# Reading an antibody interface on a NifU C-terminal domain

The antibody covers a mostly helical face of its target, the NIF system FeS cluster assembly NifU C-terminal domain-containing protein. Two helical stretches and the loop leading into one of them form this surface, which mixes greasy patches with charged side chains.

Target sequence: MLERIERALDQIRPAIRMDGGEVEVVSFDPETGLVTVRMQGACGGCPLSTLTLKMGIERALRSQVPEVKAVQAEF

Starting antibody, heavy and light variable domains: VH: EVKLEESGGGLVQPGGSMKLSCVASGFTSSIHMVNWVRQSPEKGLEWVAEIDFIGINPVTYYAESVKGRFTISSDKSKRSVYLQMNNLRAEDTGIYFCSLVLKDFSYWGQGTLVTVSS VL: QAVVTQESALTTSPGETVTLTCRSSTGAITTSDYANWVQEKPDHLFTGLIGGTSNRVPGVPARFSGSLIGDKAALTITGAQTDDEAIYFCALITTDHWVFGGGTKLTVL

The predicted pose of the binder on its target:
């Protein structure tokens, strides 16, 4: 499961890096469909608090990994 | 300073076509979304279409009322987003705004008037 | 389809505090709806004020604040000014599109 999520994230990592950030997958909860990620760099301290970043990651994951329902940040 | 400028509106007959342009500048983030939103007296503000610049390839979304008739596209070298409108109807009349969503914030242009009338 | 409802009109006076509200037909508004507040002045001049429920767009005066109050999103103007006379729209994000309210006409007398 985490490998599939990482591959899906790779499609948006170039855009995140161009904005000075990084993203890594921390966990996936199969009962809720919740992915937890950790954000670093320009997005640090408040990753996924912005609409464009949260929507981008959620949409990218859900389109390729249907088991994913939502994304949250670990701080 | 974020700056948005729409153009391409005018008068067109029902069944006709029109292409709107939006030039967006004054920001450096690669992650953003651009929307077309129209305003009319009958319906107020109505979301029309969105193009997302989040992954390698832009992703597009459309309101059901315009799906199959309107196409949103972009030209990165010109910092432009377009709305191709085909098979226009009287109910498509309104002021069309491009709206940039960057982080949590929306930024708006001055709008361009589209009138569909015989 | 979600319906976003706002007061059609409110009247206030210079120096007063006024709160505009935004309600969703689908249930209580949460931070996951990313409530946006946009100001319209004549002629069709739209300015983003608040995004993500409570975050002020850079350059927006501090008298504008956004919050959640009960099941609603709220825009509060603390110390209204005559120049604040405008139409205020609330917008909520769904999975794939924005839904706009009908707008609140604020009169400052």
């Amino acid at each position: 499961m985490l490998e599939r999520i990482e591959r899906a994230l790779d499609q948006i990592r170039p855009a995140i890096r161009m904005d000075g950030g990084e993203v890594e997958v921390v966990s996936f909860d199969p009962e809720t469909g919740l992915v937890t990620v950790r954000m670093q760099g320009a997005c640090g301290g408040c990753p996924l608090s912005t609409l464009t970043l949260k929507m981008g990651i959620e949409r990218a994951l859900r389109s390729q990994v249907p088991e994913v329902k939502a994304v949250q940040a670990e701080f | 300073e974020v700056k948005l400028e729409e153009s391409g509106g005018g008068l067109v007959q029902p069944g006709g076509s029109m292409k709107l342009s939006c030039v967006a500048s004054g920001f450096t983030s690669s992650i953003h979304m651009v929307n077309w939103v129209r305003q009319s007296p009958e319906k107020g503000l109505e979301w029309v279409a969105e193009i997302d610049f989040i992954g390698i390839n832009p992703v597009t979304y459309y309101a059901e009322s315009v799906k199959g008739r309107f196409t949103i596209s972009s030209d990165k070298s010109k910092r432009s987003v377009y709305l191709q409108m085909n098979n226009l109807r009287a109910e498509d009349t309104g002021i069309y705004f491009c709206s940039l969503v960057l982080k949590d914030f929306s930024y708006w242009g001055q709008g361009t008037l589209v009138t569909v009338s015989s | 389809q979600a319906v976003v409802t706002q007061e059609s009109a409110l009247t206030t006076s210079p120096g007063e505090t006024v709160t505009l509200t935004c309600r969703s037909s689908t249930g209580a508004i949460t931070t996951s709806d990313y409530a946006n507040w946009v100001q319209e002045k004549p002629d069709h001049l739209f300015t983003g004020l608040i995004g993500g429920t409570s975050n002020r767009v850079p350059g927006v005066p501090a008298r504008f604040s956004g919050s959640l109050i009960g099941d609603k999103a709220a825009l509060t103007i603390t110390g209204a000014q005559t120049d604040d006379e405008a139409i205020y729209f609330c917008a909520l994000i769904t999975t794939d599109h924005w839904v706009f309210g009908g707008g609140t006409k604020l009169t400052v007398l």

Numbering runs sequentially along each chain as shown, not by an antibody scheme. Both the structures and the effects on binding are computed estimates, and no experiment has tested them.

In the starting model, heavy Ile31 and Met33 lie against target Ala15, Ile16, Thr52 and Met55. Heavy Ser29 and Ser30 bond to target Asp19, while heavy Glu50 and Asp52 form salt bridges with target Arg59. Heavy Lys103 and Asp104 meet the target loop at Thr50 to Thr52. Light Tyr34, Ile93 and Trp98 cover target Leu51. Each step below modifies the current lead, which at first is this starting antibody.

## Step 1: heavy p.Ser30Asp and light p.Asp96Phe

What happens when CDR-H1 gains an acid and CDR-L3 swaps one for an aromatic ring?

Prediction: the pair ranks worse, and the current lead stays. Heavy Ser30 bonds to target Asp19 and to the backbone of target Ala15, and touches target Met18; light Asp96 only grazes target Arg59. Neither new side chain is placed reliably. One possible reason is repulsion between a heavy-chain acid and target Asp19, but the two substitutions are not separated.

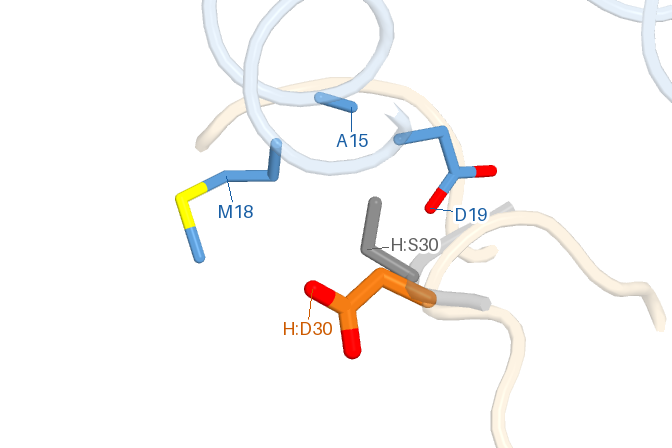
Heavy p.Ser30Asp near target Ala15, Met18 and Asp19, with the old side chain gray, the new one orange and the target residues blue. Here and below, any dashes link polar atoms that lie close in one sampled model; the text counts only contacts that most of the models share.

## Step 2: heavy p.Ser30Lys, p.Ile31Lys and p.Met33Trp

Can CDR-H1 carry two lysines and a larger aromatic side chain?

Prediction: this set is disfavored by the calculation, so the current lead is unchanged. Heavy Ile31 packs against target Ala15, Ile16 and Thr52, and heavy Met33 against target Thr52 and Met55. The model gives no dependable position for any of the three replacements. Lysine at 31 probably pays a price for bringing charge into a largely nonpolar contact, though its share of the result is unknown.

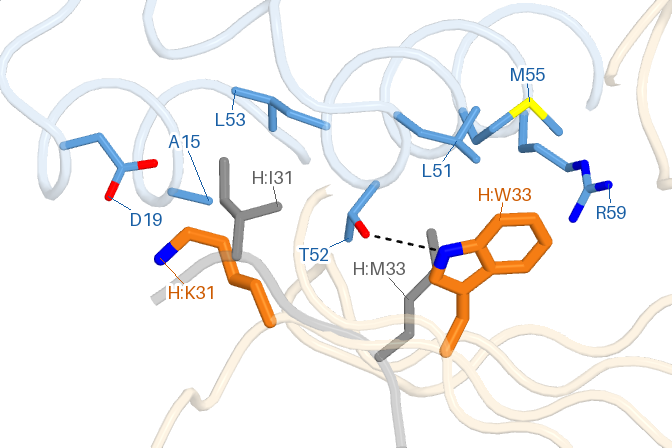
Heavy p.Ile31Lys and p.Met33Trp, drawn with target Ala15, Asp19, Leu51, Thr52, Leu53, Met55 and Arg59.

## Step 3: heavy p.Ser29Arg, p.Ile31Asp and light p.Asp96Ser

Does a basic residue at heavy 29 work alongside an acid at heavy 31 and a small polar residue at light 96?

Prediction: affinity decreases by a large margin, and the current lead remains in place. Heavy Ser29 starts with a bond to target Asp19, and heavy Ile31 with its nonpolar packing. Where the new side chains settle is uncertain. Aspartate at 31 would likely suit the greasy surface poorly, but the combination does not isolate it.

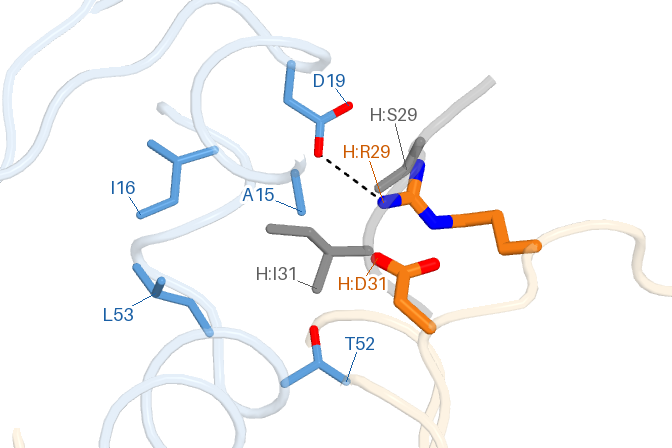
Heavy p.Ile31Asp and p.Ser29Arg, drawn with target Ala15, Ile16, Asp19, Thr52 and Leu53.

## Step 4: heavy p.Ile54Ser, p.Val101Ile and p.Lys103Tyr

What if CDR-H2 loses a greasy side chain while CDR-H3 gains bulk at two positions?

Prediction: predicted affinity is essentially unchanged, and the current lead is retained. Heavy Ser54 still touches target Ile12 but leaves Gly56. Heavy Ile101 stays on target Thr52, and heavy Tyr103 adds target Pro47 while holding its contacts with Thr50 and Thr52. Elsewhere, heavy Ile31 and Met33 reach target Leu53 and Leu51, but heavy Ser30 loses its bond to the Ala15 backbone and the backbone of heavy Ile31 its bond to Asp19. These gains and losses may roughly cancel.

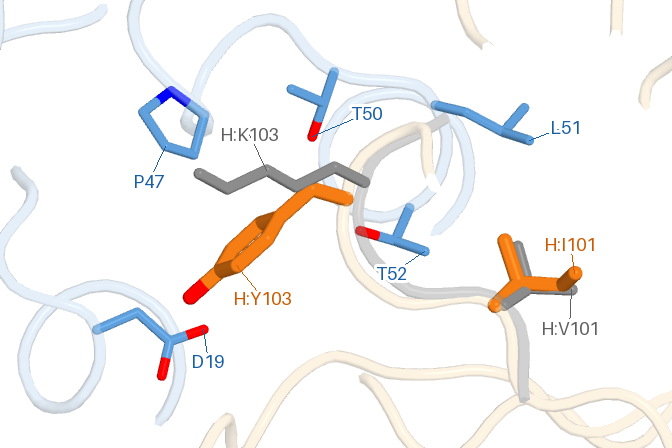
Heavy p.Lys103Tyr and p.Val101Ile, drawn with target Asp19, Pro47, Thr50, Leu51 and Thr52.

## Step 5: heavy p.Ser29Glu, p.Ile56Leu and p.Asp104Ser

How much do these three positions, one in each heavy CDR, matter together?

Prediction: the set ranks level with the current lead, which is not replaced. Heavy Glu29 rests against target Asp19 instead of bonding to it. Heavy Leu56 only skims target Gln11, losing a backbone-to-backbone bond, and heavy Ser104 gives up its bond to the Leu51 backbone for light touches. Contacts mostly weaken, so they do not explain the level result.

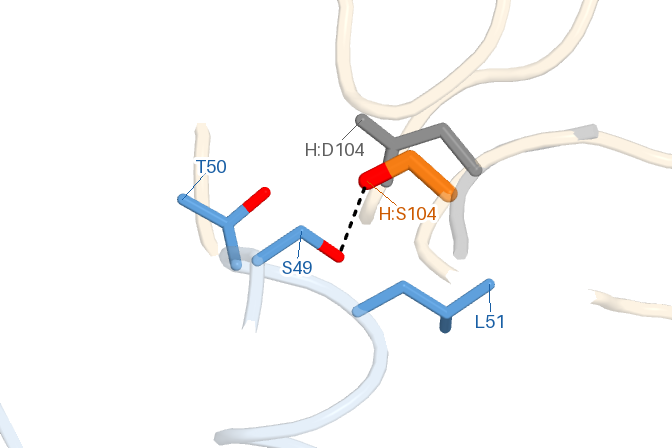
Heavy p.Asp104Ser, drawn with target Ser49, Thr50 and Leu51.

## Step 6: heavy p.Gly55Ala, p.Asp104Tyr and light p.Tyr34Arg

Do a slightly larger CDR-H2 residue, a tyrosine in CDR-H3 and an arginine in CDR-L1 add up to anything?

Prediction: no clear change is computed, and the current lead stands. Heavy Ala55 now packs on target Gln11. Heavy Tyr104 spreads over target Ser49, Thr50 and Leu51, and light Arg34 forms a salt bridge with target Glu58. Meanwhile heavy Ser30 loses its side-chain bonds to target Asp19 and the Ala15 backbone, and heavy Ile31 its backbone bond to Asp19. The losses in CDR-H1 may offset the new contacts.

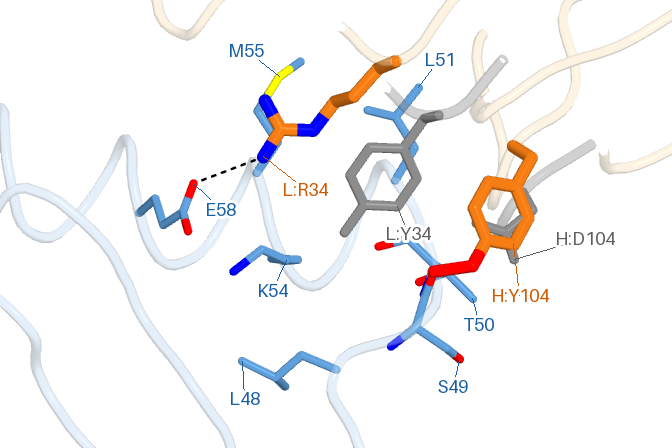
Light p.Tyr34Arg and heavy p.Asp104Tyr, drawn with target Leu48, Ser49, Thr50, Leu51, Lys54, Met55 and Glu58.

## Step 7: heavy p.Ser30Gly and light p.Thr95Ile

Can CDR-H1 do without a side chain at 30 while CDR-L3 takes on a greasy one at 95?

Prediction: this pair is computed to be favorable and becomes the current lead. Heavy Gly30 keeps only its backbone bond to target Asp19. Light Ile95 retains its backbone bond to target Arg59 and now also packs against Glu58 and Arg59. The added nonpolar contact is a plausible benefit, but the two substitutions arrive together and neither can claim the result.

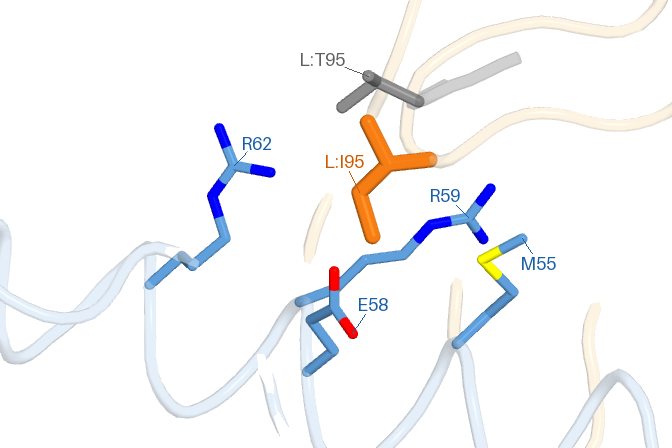
Light p.Thr95Ile, drawn with target Met55, Glu58, Arg59 and Arg62.

## Step 8: heavy p.Ile54Ser

What does serine do at heavy 54, in CDR-H2, when it is the only substitution?

Prediction: predicted affinity increases, and the serine version is the new current lead. Heavy Ile54 packs on target Ile12, Gly56 and Ile57; heavy Ser54 holds only Ile12. Nearby, heavy Ile56 regains its backbone-to-backbone bond with target Gln11 and reaches Pro14, while heavy Ile31 reaches Leu53. The smaller side chain may let its neighbors settle better, which would outweigh its own lost packing.

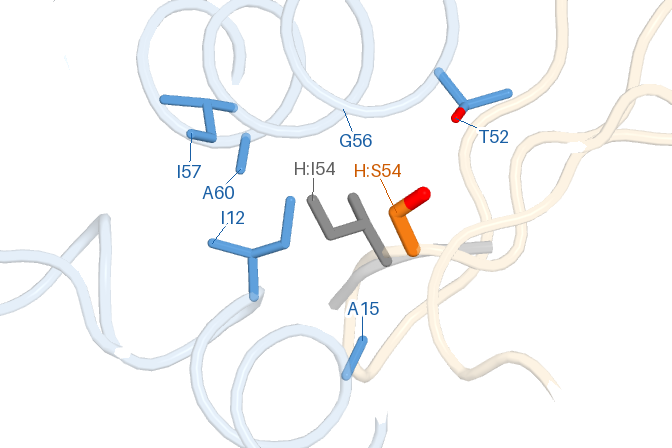
Heavy p.Ile54Ser, drawn with target Ile12, Ala15, Thr52, Gly56, Ile57 and Ala60.

## Step 9: heavy p.Ile56Pro and light p.Ile95Thr

Is proline tolerated at heavy 56 if light 95 returns to threonine?

Prediction: the double substitution ranks worse, leaving the current lead as it is. Heavy Pro56 still touches target Gln11 but loses the backbone bond there and the contact with Pro14. Light Thr95 keeps Met55 and its backbone bond to Arg59, yet no longer packs on Glu58, Arg59 or Arg62. Threonine's smaller nonpolar surface may contribute; the share due to proline is unresolved.

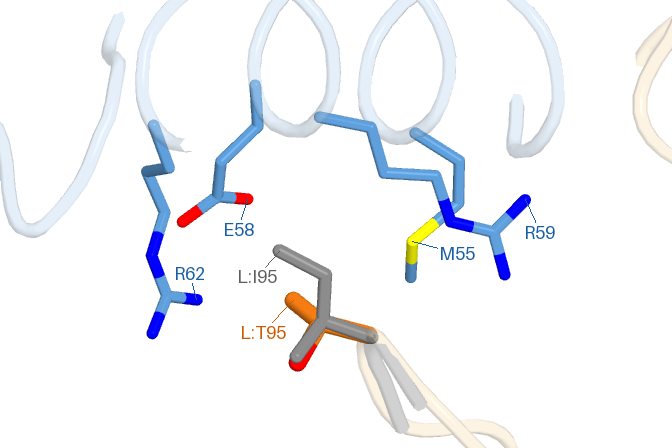
Light p.Ile95Thr, drawn with target Met55, Glu58, Arg59 and Arg62.

## Step 10: heavy p.Ile31Val and p.Lys103Leu

Will a slightly shorter side chain at 31 and an uncharged one at 103 serve as well?

Prediction: they are disfavored by the calculation, and the current lead holds. Yet heavy Val31 makes the same contacts as isoleucine with target Ala15, Ile16, Asp19, Thr52 and Leu53, and heavy Leu103 matches lysine at Thr50 and Thr52. Two small packing contacts even appear elsewhere. The contacts offer no explanation for the decline.

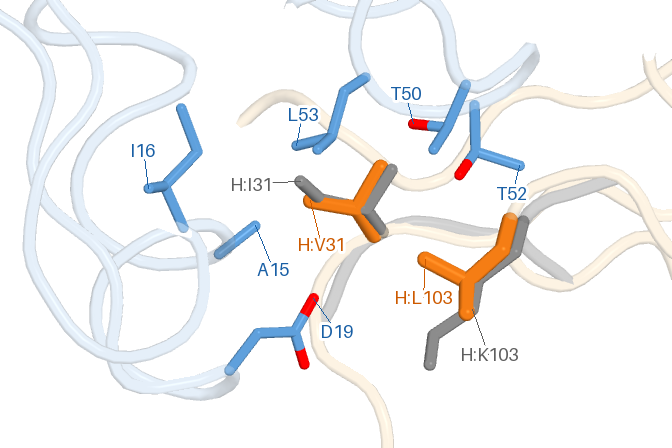
Heavy p.Ile31Val and p.Lys103Leu, drawn with target Ala15, Ile16, Asp19, Thr50, Thr52 and Leu53.

## Step 11: heavy p.Gly30Met, light p.Ile93Glu and p.Thr94Phe

Can a larger CDR-H1 side chain go with an acid and an aromatic ring in CDR-L3?

Prediction: the set ranks far worse, and the current lead is kept. Heavy Met30 gains target Ala15 and Met18, and light Phe94 makes only glancing contact. Light Glu93 lies against target Leu51 and Met55, where a charge probably fits badly. CDR-H3 also shifts its contacts: heavy Val101 leaves Thr52, and heavy Lys103 loses Thr50 and a backbone bond to Thr52. The blame cannot be divided among the three.

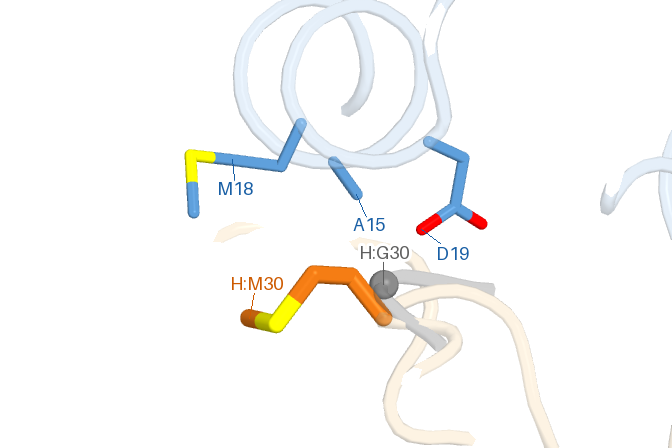
Heavy p.Gly30Met, drawn with target Ala15, Met18 and Asp19.

## Step 12: heavy p.Ser29Asn and light p.Ile93Met

Are close relatives of the existing residues acceptable at heavy 29 and light 93?

Prediction: affinity again decreases strongly, so the current lead does not change. Heavy Asn29 gives up its bond to target Asp19 and packs on Met18. Light Met93 exchanges target Leu51 for Met55. Contacts from heavy Gly30, Ser54 and Val101 to target Asp19, Ile12 and Thr52 also vanish. This broader loss fits the decline, though its origin in either substitution is unclear.

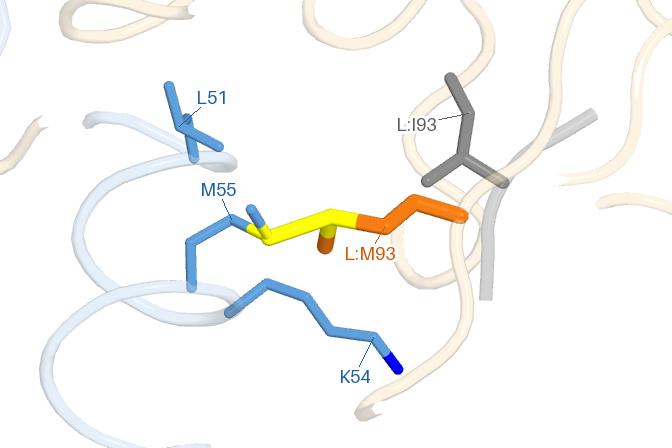
Light p.Ile93Met, drawn with target Leu51, Lys54 and Met55.

## Step 13: heavy p.Ile31Leu, p.Gly55Leu and p.Asp104Asn

What do two leucines and the loss of an acid do across the three heavy CDRs?

Prediction: the trio ranks better and becomes the current lead. Heavy Leu31 adds target Ile12 and packs on Asp19, keeps its backbone bond there, and leaves Thr52. Heavy Leu55 packs on target Gln11, Ile12 and Ala60, where glycine barely made contact. Heavy Asn104 preserves the contacts of aspartate. Extra nonpolar packing is the likeliest reason, without showing which leucine matters more.

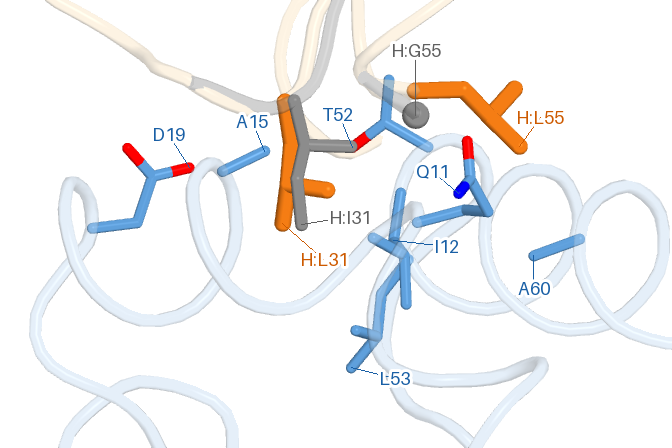
Heavy p.Ile31Leu and p.Gly55Leu, drawn with target Gln11, Ile12, Ala15, Asp19, Thr52, Leu53 and Ala60.

## Step 14: heavy p.Ser29Thr, p.Leu55Ala and light p.Ile95Glu

Can heavy 55 shrink while heavy 29 grows and light 95 becomes acidic?

Prediction: the combination is computed to be unfavorable, and the current lead remains. Heavy Thr29 loses its bond to target Asp19. Heavy Ala55 merely brushes Gln11 and Ile12, and light Glu95 has no lasting contact with the target. Lost nonpolar packing at heavy 55 and light 95 is a reasonable explanation, but not a separated one.

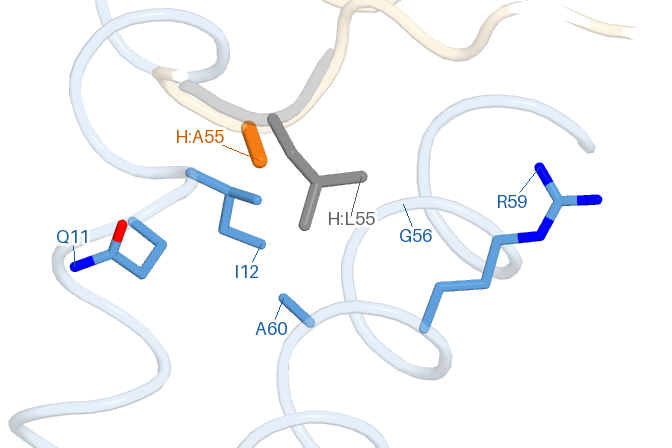
Heavy p.Leu55Ala, drawn with target Gln11, Ile12, Gly56, Arg59 and Ala60.

## Step 15: heavy p.Ser29Arg

Does arginine at heavy 29, tested alone, change the picture?

Prediction: it ranks about the same, so the current lead is not replaced. Heavy Arg29 loses the bond to target Asp19 and only skims Met18; the backbone bond from heavy Gly30 to Asp19 goes too, while heavy Thr28 gains Met18. The level result suggests that the bonds to Asp19 add little here.

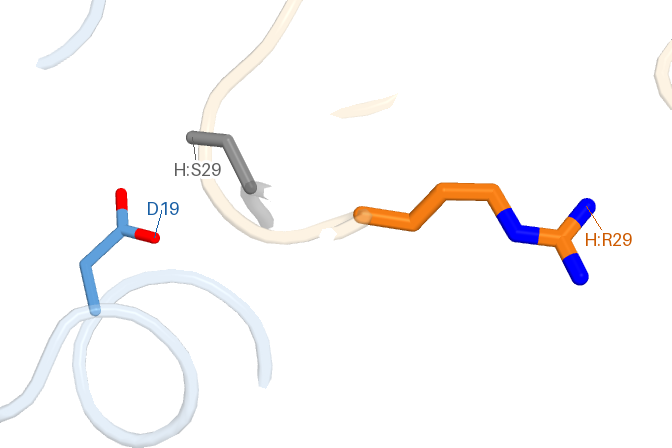
Heavy p.Ser29Arg, drawn with target Asp19.

## The overall best design

The design from step 13 finishes as the overall best and ranks far better than the starting antibody. It carries heavy Gly30, Leu31, Ser54, Leu55 and Asn104, with light Ile95.

Final antibody, heavy and light variable domains: VH: EVKLEESGGGLVQPGGSMKLSCVASGFTSGLHMVNWVRQSPEKGLEWVAEIDFSLINPVTYYAESVKGRFTISSDKSKRSVYLQMNNLRAEDTGIYFCSLVLKNFSYWGQGTLVTVSS VL: QAVVTQESALTTSPGETVTLTCRSSTGAITTSDYANWVQEKPDHLFTGLIGGTSNRVPGVPARFSGSLIGDKAALTITGAQTDDEAIYFCALITIDHWVFGGGTKLTVL

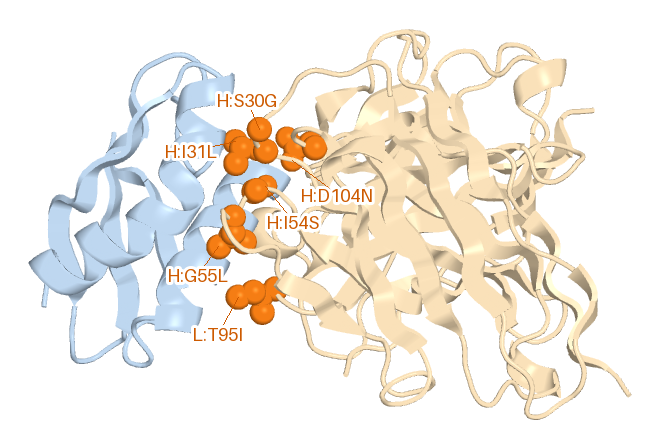
The whole final complex, with the target pale blue, the binder pale orange and the side chains that differ from the start shown as orange spheres.

## What this target wants from a binder

The predictions favor nonpolar side chains against the target's greasy helical patches. At heavy 31, choose leucine or isoleucine; lysine and aspartate appear only in sets that rank worse. At heavy 55, leucine offers useful packing, though it was never tested alone. Isoleucine at light 95 belongs to a favorable pair, and sets replacing it with threonine or glutamate decline. Keep isoleucine at light 93, since both sets that alter it fall sharply.

Bigger is not always better. Serine at heavy 54 is the one improvement tested alone, and glycine at heavy 30 is part of a favorable pair, while larger replacements at 30 occur only in losing sets. Heavy 29 tolerates arginine, and heavy 104 accepts several polar side chains without clear loss.

Heavy Glu50 and Asp52 pair with target Arg59 throughout the confident models. They were never varied, so keeping these acids is sensible rather than proven. Above all, avoid placing charge against target Leu51 or around Ala15 and Ile16, and test combined substitutions singly before trusting any one of them.